# Fitting a nanobody to an acidic patch on a UPF0237 protein

A glutamate on a protein surface is comfortable in water, and a binder that covers it has to offer hydrogen bonds or an opposite charge in return. Our site, on the Bacillota UPF0237 protein DEQ85_05000, poses this problem several times over: its largely helical surface mixes glutamates with neutral polar and nonpolar side chains.

Target sequence: MKAIVTIVGKDQVGIIANVCSQLAACNINILEISQKIMDGFFTMMLVTDLSGCKQPLDEVSELLKTCAEGKTLSIRIQREDMFDAMYKL

Starting nanobody (VHH): QVQLQESGGGLVQAGGSLRLSCAASGITLSKYSLAWYRQTPGKQRERIAIILRSGLALYVDSVKGRFTISRDDAKNTMYLQMNSLIPEDTAVYYCNLSGYSSDDTEHFWGRGTQVTVSS

Computed backbone of the complex, before any changes:
């Protein structure tokens, strides 16, 4: 199962490293990374593989959101099949 | 009414150990991720340990290998075992429950307990 991690906000030192460390702790592999910077804001998308992850997605989401506490950042994780379901509605 | 009460803090010599407890009332711990934070004067509160509902425990590098977070959902209590304490561990320690709804993160905080490590 694949999931998309989306990070939007102002560029801050260590945010990418922190997010990647949390994903690694949940045994989540990063397959692709893409990033765009627009007018001082950045958007980063990580395509991830959850096949080795034993935590439910809501726990992973909770953990990732702690990386954004007190920062000008938004972090989301959504299953790839949730995107397909929304598109087909 | 939700209440979280920390206990087990105090003064200890460097190299010593303490066990902090956080007892909850008015809320069921099993539904939440549980964490310990600490704060020194003039600095932001820092999460040092978290234990997820699945039982996965994660630590910041400064305490990894020395501190152990645990939960006893049957007793509605969580713990922090602190070993090999150093003066830099001196802080007010807070227990925290967190839960996420679709739109928001909900936090419940204890009142804090002082831990002082003397050299």
């Amino acid at each position: 199962m694949k999931a998309i991690v989306t990070i939007v906000g102002k560029d801050q030192v260590g945010i990418i490293a922190n997010v990647c460390s949390q994903l690694a702790a949940c045994n989540i592999n990063i397959l692709e990374i893409s990033q765009k910077i627009m007018d001082g804001f950045f958007t980063m998308m990580l395509v991830t593989d959850l096949s080795g992850c034993k935590q439910p997605l809501d726990e992973v989401s909770e953990l990732l959101k702690t990386c954004a506490e007190g920062k000008t950042l938004s972090i989301r994780i959504q299953r790839e099949d949730m995107f397909d379901a929304m598109y087909k509605l | 009414q939700v209440q979280l009460q920390e206990s087990g803090g105090g003064l200890v010599q460097a190299g010593g150990s303490l066990r902090l407890s956080c007892a909850a009332s008015g809320i069921t711990l099993s539904k939440y991720s549980l964490a310990w934070y600490r704060q020194t004067p003039g600095k932001q509160r820092e999460r040092i340990a978290i234990i997820l509902r699945s039982g996965l425990a994660l630590y910041v590098d400064s305490v990894k290998g020395r501190f152990t977070i645990s939960r006893d959902d049957a007793k509605n209590t969580m713990y922090l075992q602190m070993n090999s304490l150093i003066p830099e561990d001196t802080a007010v320690y807070y227990c925290n429950l967190s839960g996420y709804s679709s739109d928001d993160t909900e936090h419940f905080w204890g009142r804090g307990t002082q831990v002082t490590v003397s050299s």

Residues are numbered sequentially along each chain, not by an antibody scheme. All structures and outcomes here are computed, with none measured by experiment.

Every edit is to the nanobody, whose binding loops are CDR1, CDR2 and CDR3. Each mutant is compared with the working design, the best so far. Initially that is the starting nanobody, which cannot be placed reliably on the target.

## 1. What do S33->H, L52->Y and L56->N do together?

Result: The mutant ranks worse. It adds rings to CDR1 and CDR2 and makes both CDR2 positions more polar. With no reliable pose before or after, contacts cannot explain the drop.

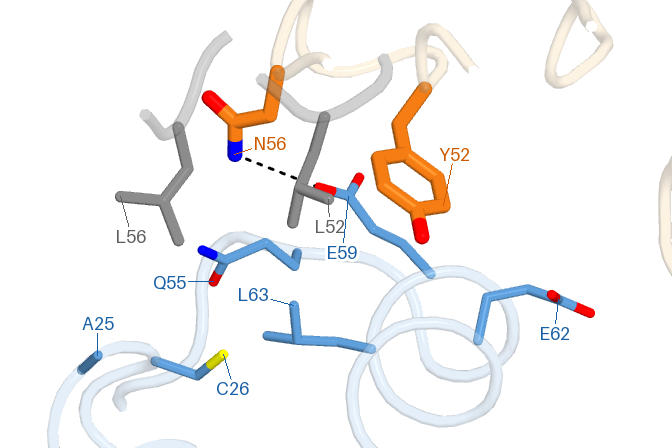
L52->Y and L56->N near target C26, Q55, E59 and L63, with old side chains gray, new ones orange and target residues blue. Each close-up shows one of several predicted models, with close polar atoms joined by dashes; some don't hold up in repeat predictions, and the text doesn't count them.

## 2. What happens with R53->M?

Result: It underperforms in silico. CDR2 trades a positive charge for a neutral chain, plausibly a poor exchange near glutamates, although the placement remains uncertain.

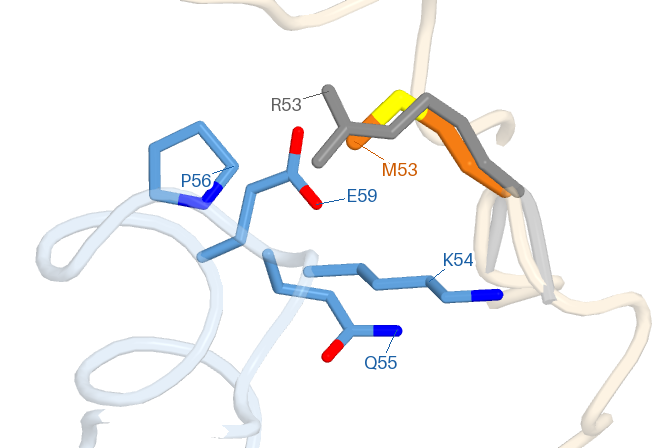
R53->M near target Q55, P56 and E59, with the old binder laid onto the new pose.

## 3. How does R53->M fare with S102->G?

Result: The pair ranks worse. Glycine should loosen CDR3, but the mutant still lacks the arginine and still has no dependable pose.

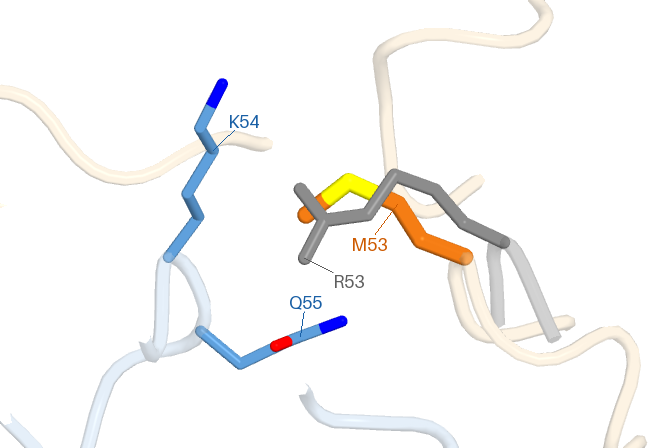
R53->M near target K54 and Q55, with the old binder overlaid on the new pose.

## 4. What about G99->D, Y100->L and H107->D?

Result: This mutant is predicted to bind more weakly. CDR3 loses two rings and gains two negative charges. An acidic surface may repel them, but there is no trustworthy pose to confirm it.

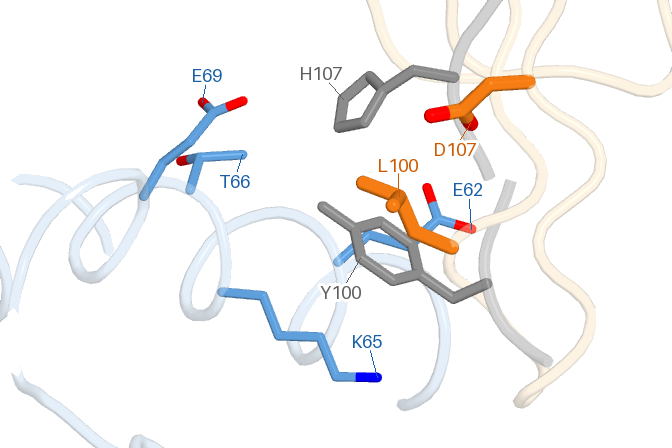
Y100->L and H107->D near target E62, K65, T66 and E69.

## 5. What comes of S33->M with Y100->H?

Result: The pair outperforms the start in silico and becomes the working design. A defined pose now emerges. In CDR1, M33 lies against target E62 and L63, while in CDR3, H100 touches E62 and hydrogen-bonds to it.

The chemistry looks complementary, with a flexible nonpolar chain for the leucine and a hydrogen-bond donor for the glutamate. Because the edits arrive together, neither can take the credit alone.

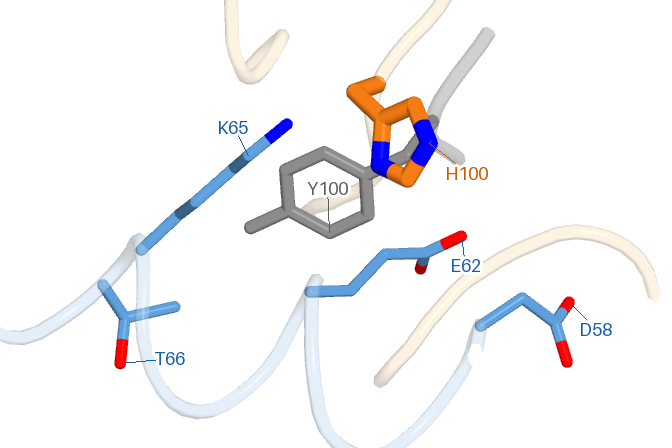
Y100->H near target D58, E62, K65 and T66.

## 6. Where do S54->Y, L56->Y and H100->K lead?

Result: They are predicted to destabilize the complex. In the working design, S54 hydrogen-bonds to target E59, L56 rests on target C26 and Q55, and H100 engages target E62. The mutant's pose is uncertain. Lysine could suit a glutamate, but two tyrosines may crowd CDR2.

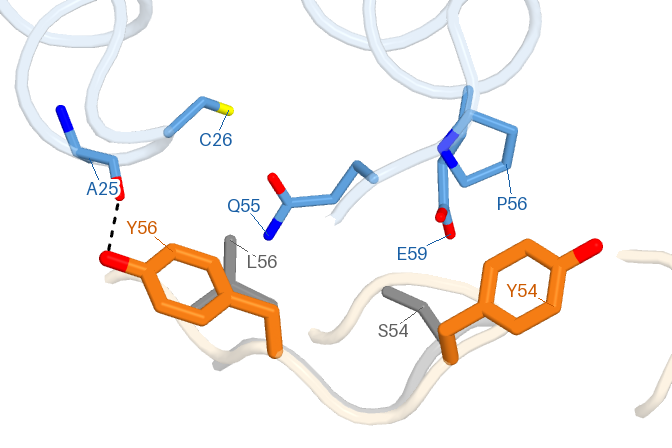
S54->Y and L56->Y near target C26, Q55, P56 and E59.

## 7. How do S54->T, L56->F and L58->M compare?

Result: The trio ranks worse. These CDR2 edits keep a hydroxyl where S54 meets target E59, and nonpolar chains where L56 meets target C26 and L58 meets target A25. Yet the pose becomes unreliable, suggesting that shape matters as well as chemical class.

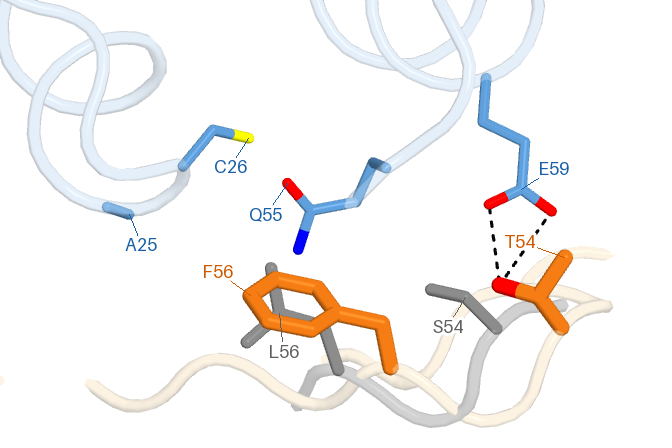
S54->T and L56->F near target A25, C26, Q55 and E59.

## 8. What is the effect of L56->A and L58->P?

Result: Predicted binding is weaker, and the pose is no longer clear. The two leucines cover target A25, C26 and Q55. Alanine has less reach, and proline removes a backbone donor and may distort the chain.

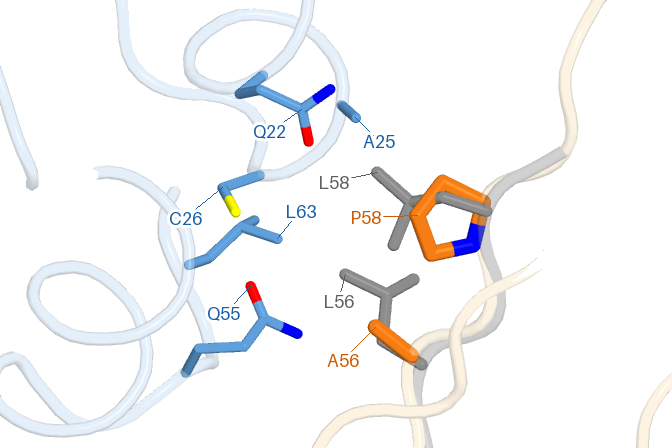
L56->A and L58->P near target A25, C26 and Q55, with the mutant laid onto the earlier pose.

## 9. What follows from L52->K, R53->P and L56->Y?

Result: The mutant ranks far worse and has no convincing placement. In the working design, L52 sits against target E59 and L63. R53 forms salt bridges with target D58 and E62, plus a backbone hydrogen bond to E59.

Proline cannot supply those salt bridges, and lysine puts a charge where a leucine met a leucine. Either could contribute, as could the ring replacing L56 beside target C26.

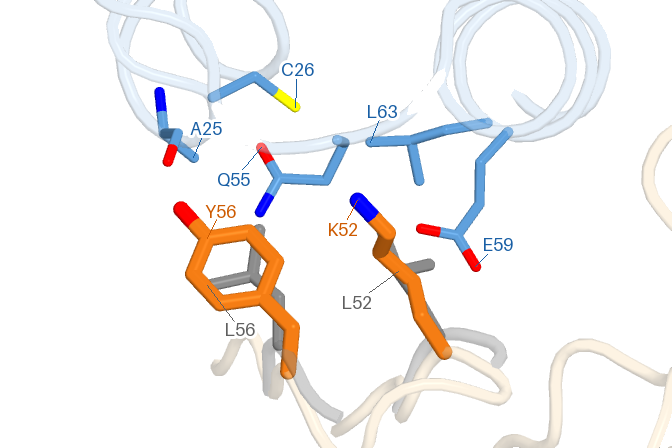
L52->K and L56->Y near target C26, Q55, E59 and L63, with the mutant overlaid on the earlier pose.

## 10. And L52->V with R53->L?

Result: The pair underperforms by a wide margin in silico, leaving the pose in doubt. Valine shortens the chain that reaches target L63, and leucine cannot pair with target D58 or E62. Every mutant lacking R53 has ranked worse, consistent with a role for its charge.

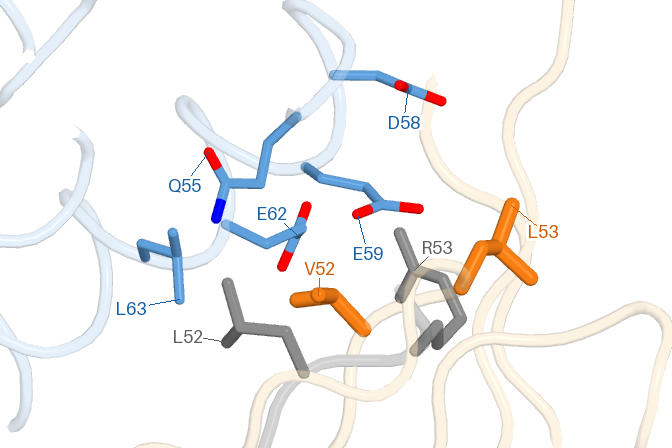
L52->V and R53->L near target D58, E59, E62 and L63.

## 11. What does M33->V do alone?

Result: It is predicted to destabilize the complex. Methionine contacts target E62 and L63, whereas with valine no reliable pose is found. Both are nonpolar, so methionine's length and flexibility probably matter.

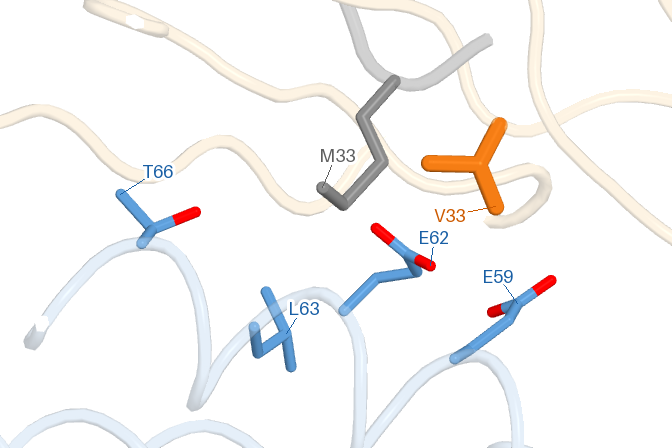
M33->V near target E59, E62, L63 and T66.

## 12. How does I50->F turn out?

Result: This single edit ranks worse. I50, in CDR2, nestles against target L63 alongside the nanobody's M33 and L52. The pose turns uncertain with phenylalanine, whose rigid ring may not fit that cluster.

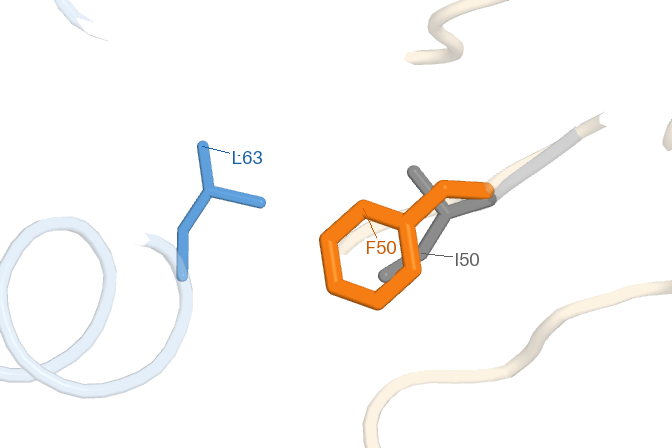
I50->F beside target L63, with the mutant laid onto the earlier pose.

## 13. What do L52->F, L58->S and H100->S bring?

Result: The mutant is predicted to bind more weakly. It enlarges the side chain facing target L63, puts a polar one by target A25, and removes the histidine bonded to target E62. Without a firm pose, these effects cannot be separated.

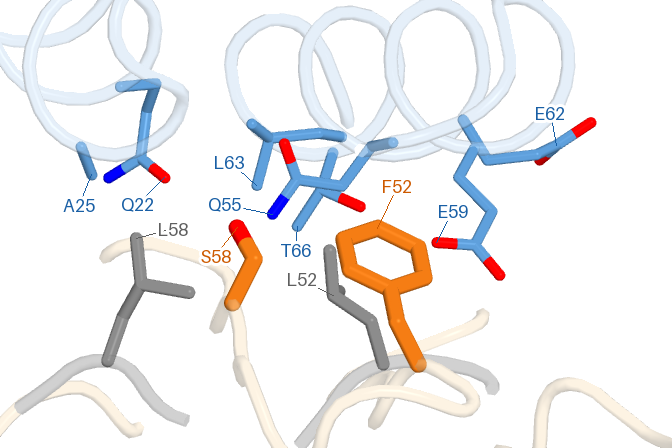
L52->F and L58->S near target A25, E59 and L63.

## 14. What happens with L52->Y and G99->F?

Result: The ranking is far worse, with no dependable pose. L52 contacts target E59 and L63, while G99 only grazes target E62. Two large rings in these places could keep the surfaces apart.

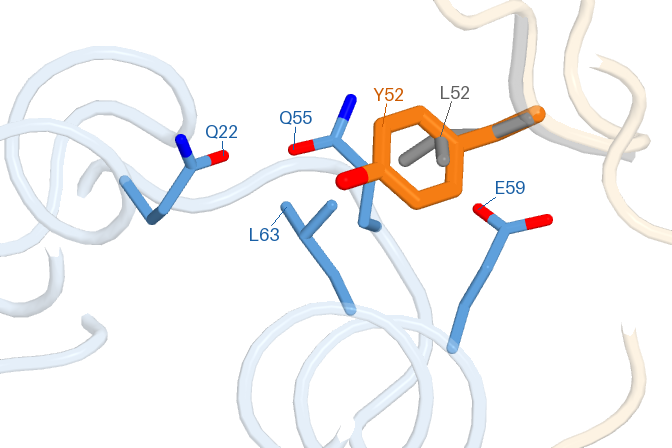
L52->Y near target Q55, E59 and L63, with the mutant overlaid on the earlier pose.

## 15. How do M33->N, S54->T and G99->T perform?

Result: They underperform in silico, and the placement is unclear. The threonines add bulk beside target E59 and E62, while asparagine replaces the methionine on target L63. Given mutant 11, losing M33 is a plausible cause.

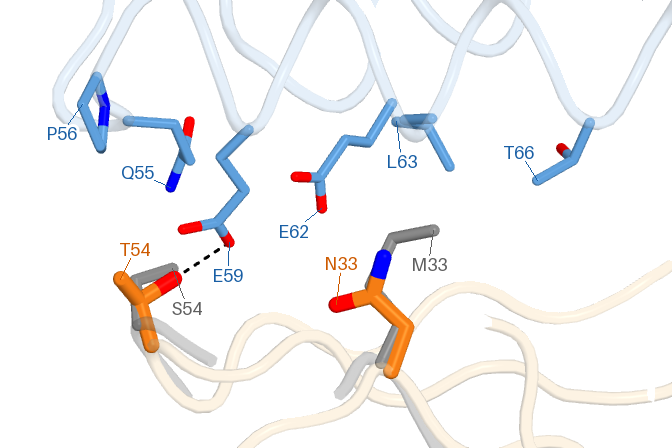
M33->N and S54->T near target Q55, E59, E62 and L63.

## 16. What about S54->T, L58->I and S98->V?

Result: The trio ranks far better and becomes the working design. Where S54 bonded only to target E59, T54 hydrogen-bonds to both E59 and Q55 and also leans on Q55. I58 keeps the contact with target A25 and adds L63. In CDR3, V98 brushes target T66, whereas serine had no consistent partner.

All three residues branch at the beta carbon, which may steady the backbone while adding nonpolar surface. No edit is isolated, and S54->T also appears in mutants 7 and 15, so its value may depend on its neighbors.

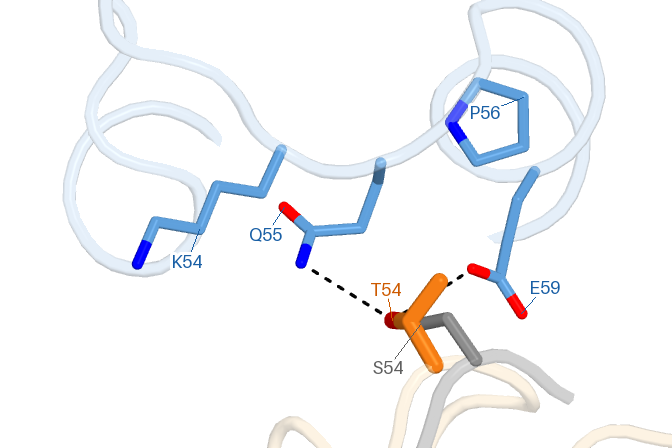
S54->T near target K54, Q55, P56 and E59.

## 17. What does G99->S change?

Result: It is predicted to stabilize the complex and is carried forward. G99 has no steady target contact in the working design, but serine hydrogen-bonds to target E62. Next door, H100 gains a backbone hydrogen bond to E62 and a hydrogen bond to target E69. T54 gives up its bond to target E59 and picks up contact with target P56.

A small donor seems to suit this spot. Aspartate, phenylalanine and threonine all appear here in lower-ranked mutants, though always with other edits.

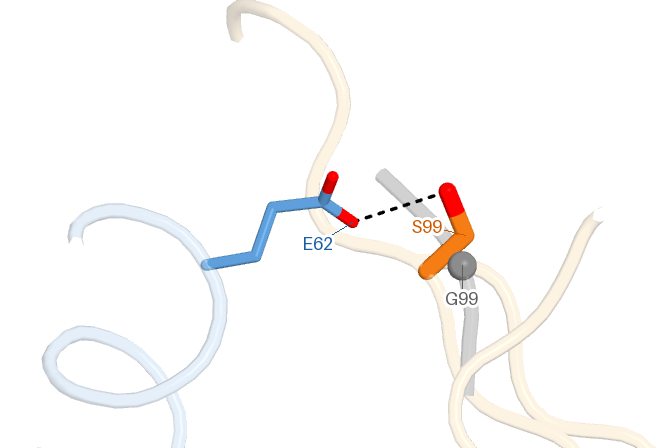
G99->S beside target E62.

## What does this target want from a binder?

The best design is mutant 17, carrying S33->M, S54->T, L58->I, S98->V, G99->S and Y100->H. It ranks far better than the start, although its predicted interface is only moderately confident.

Final nanobody: QVQLQESGGGLVQAGGSLRLSCAASGITLSKYMLAWYRQTPGKQRERIAIILRTGLAIYVDSVKGRFTISRDDAKNTMYLQMNSLIPEDTAVYYCNLVSHSSDDTEHFWGRGTQVTVSS

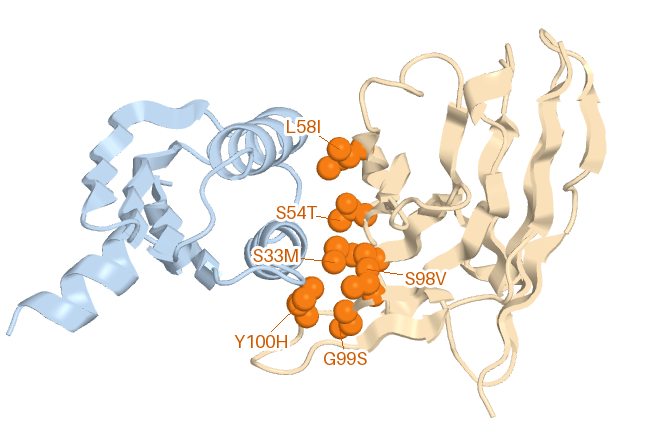
The whole final complex, with the target pale blue, the binder pale orange and side chains that differ from the start as orange spheres.

The predictions favor a nonpolar, non-aromatic cluster around target L63, made of the nanobody's M33, I50, L52 and I58. L56 and I58 extend that cover to target C26 and A25.

For the glutamates, they favor positive charge and hydrogen-bond donors. The nanobody's R53 forms salt bridges with target E59 and E62, S99 and H100 bond to E62, and H100 and H107 bond to E69. T54 bonds to target Q55 and framework R47 to target T66. Positions 47 and 107 are never tested alone.

The clearest things to avoid, each from a single edit, are losing the arginine at 53, shortening M33 to valine and putting phenylalanine at 50. Combined edits also argue, less directly, against aromatic rings at 52, 54, 56 and 99, proline in or beside CDR2, and added negative charge in CDR3.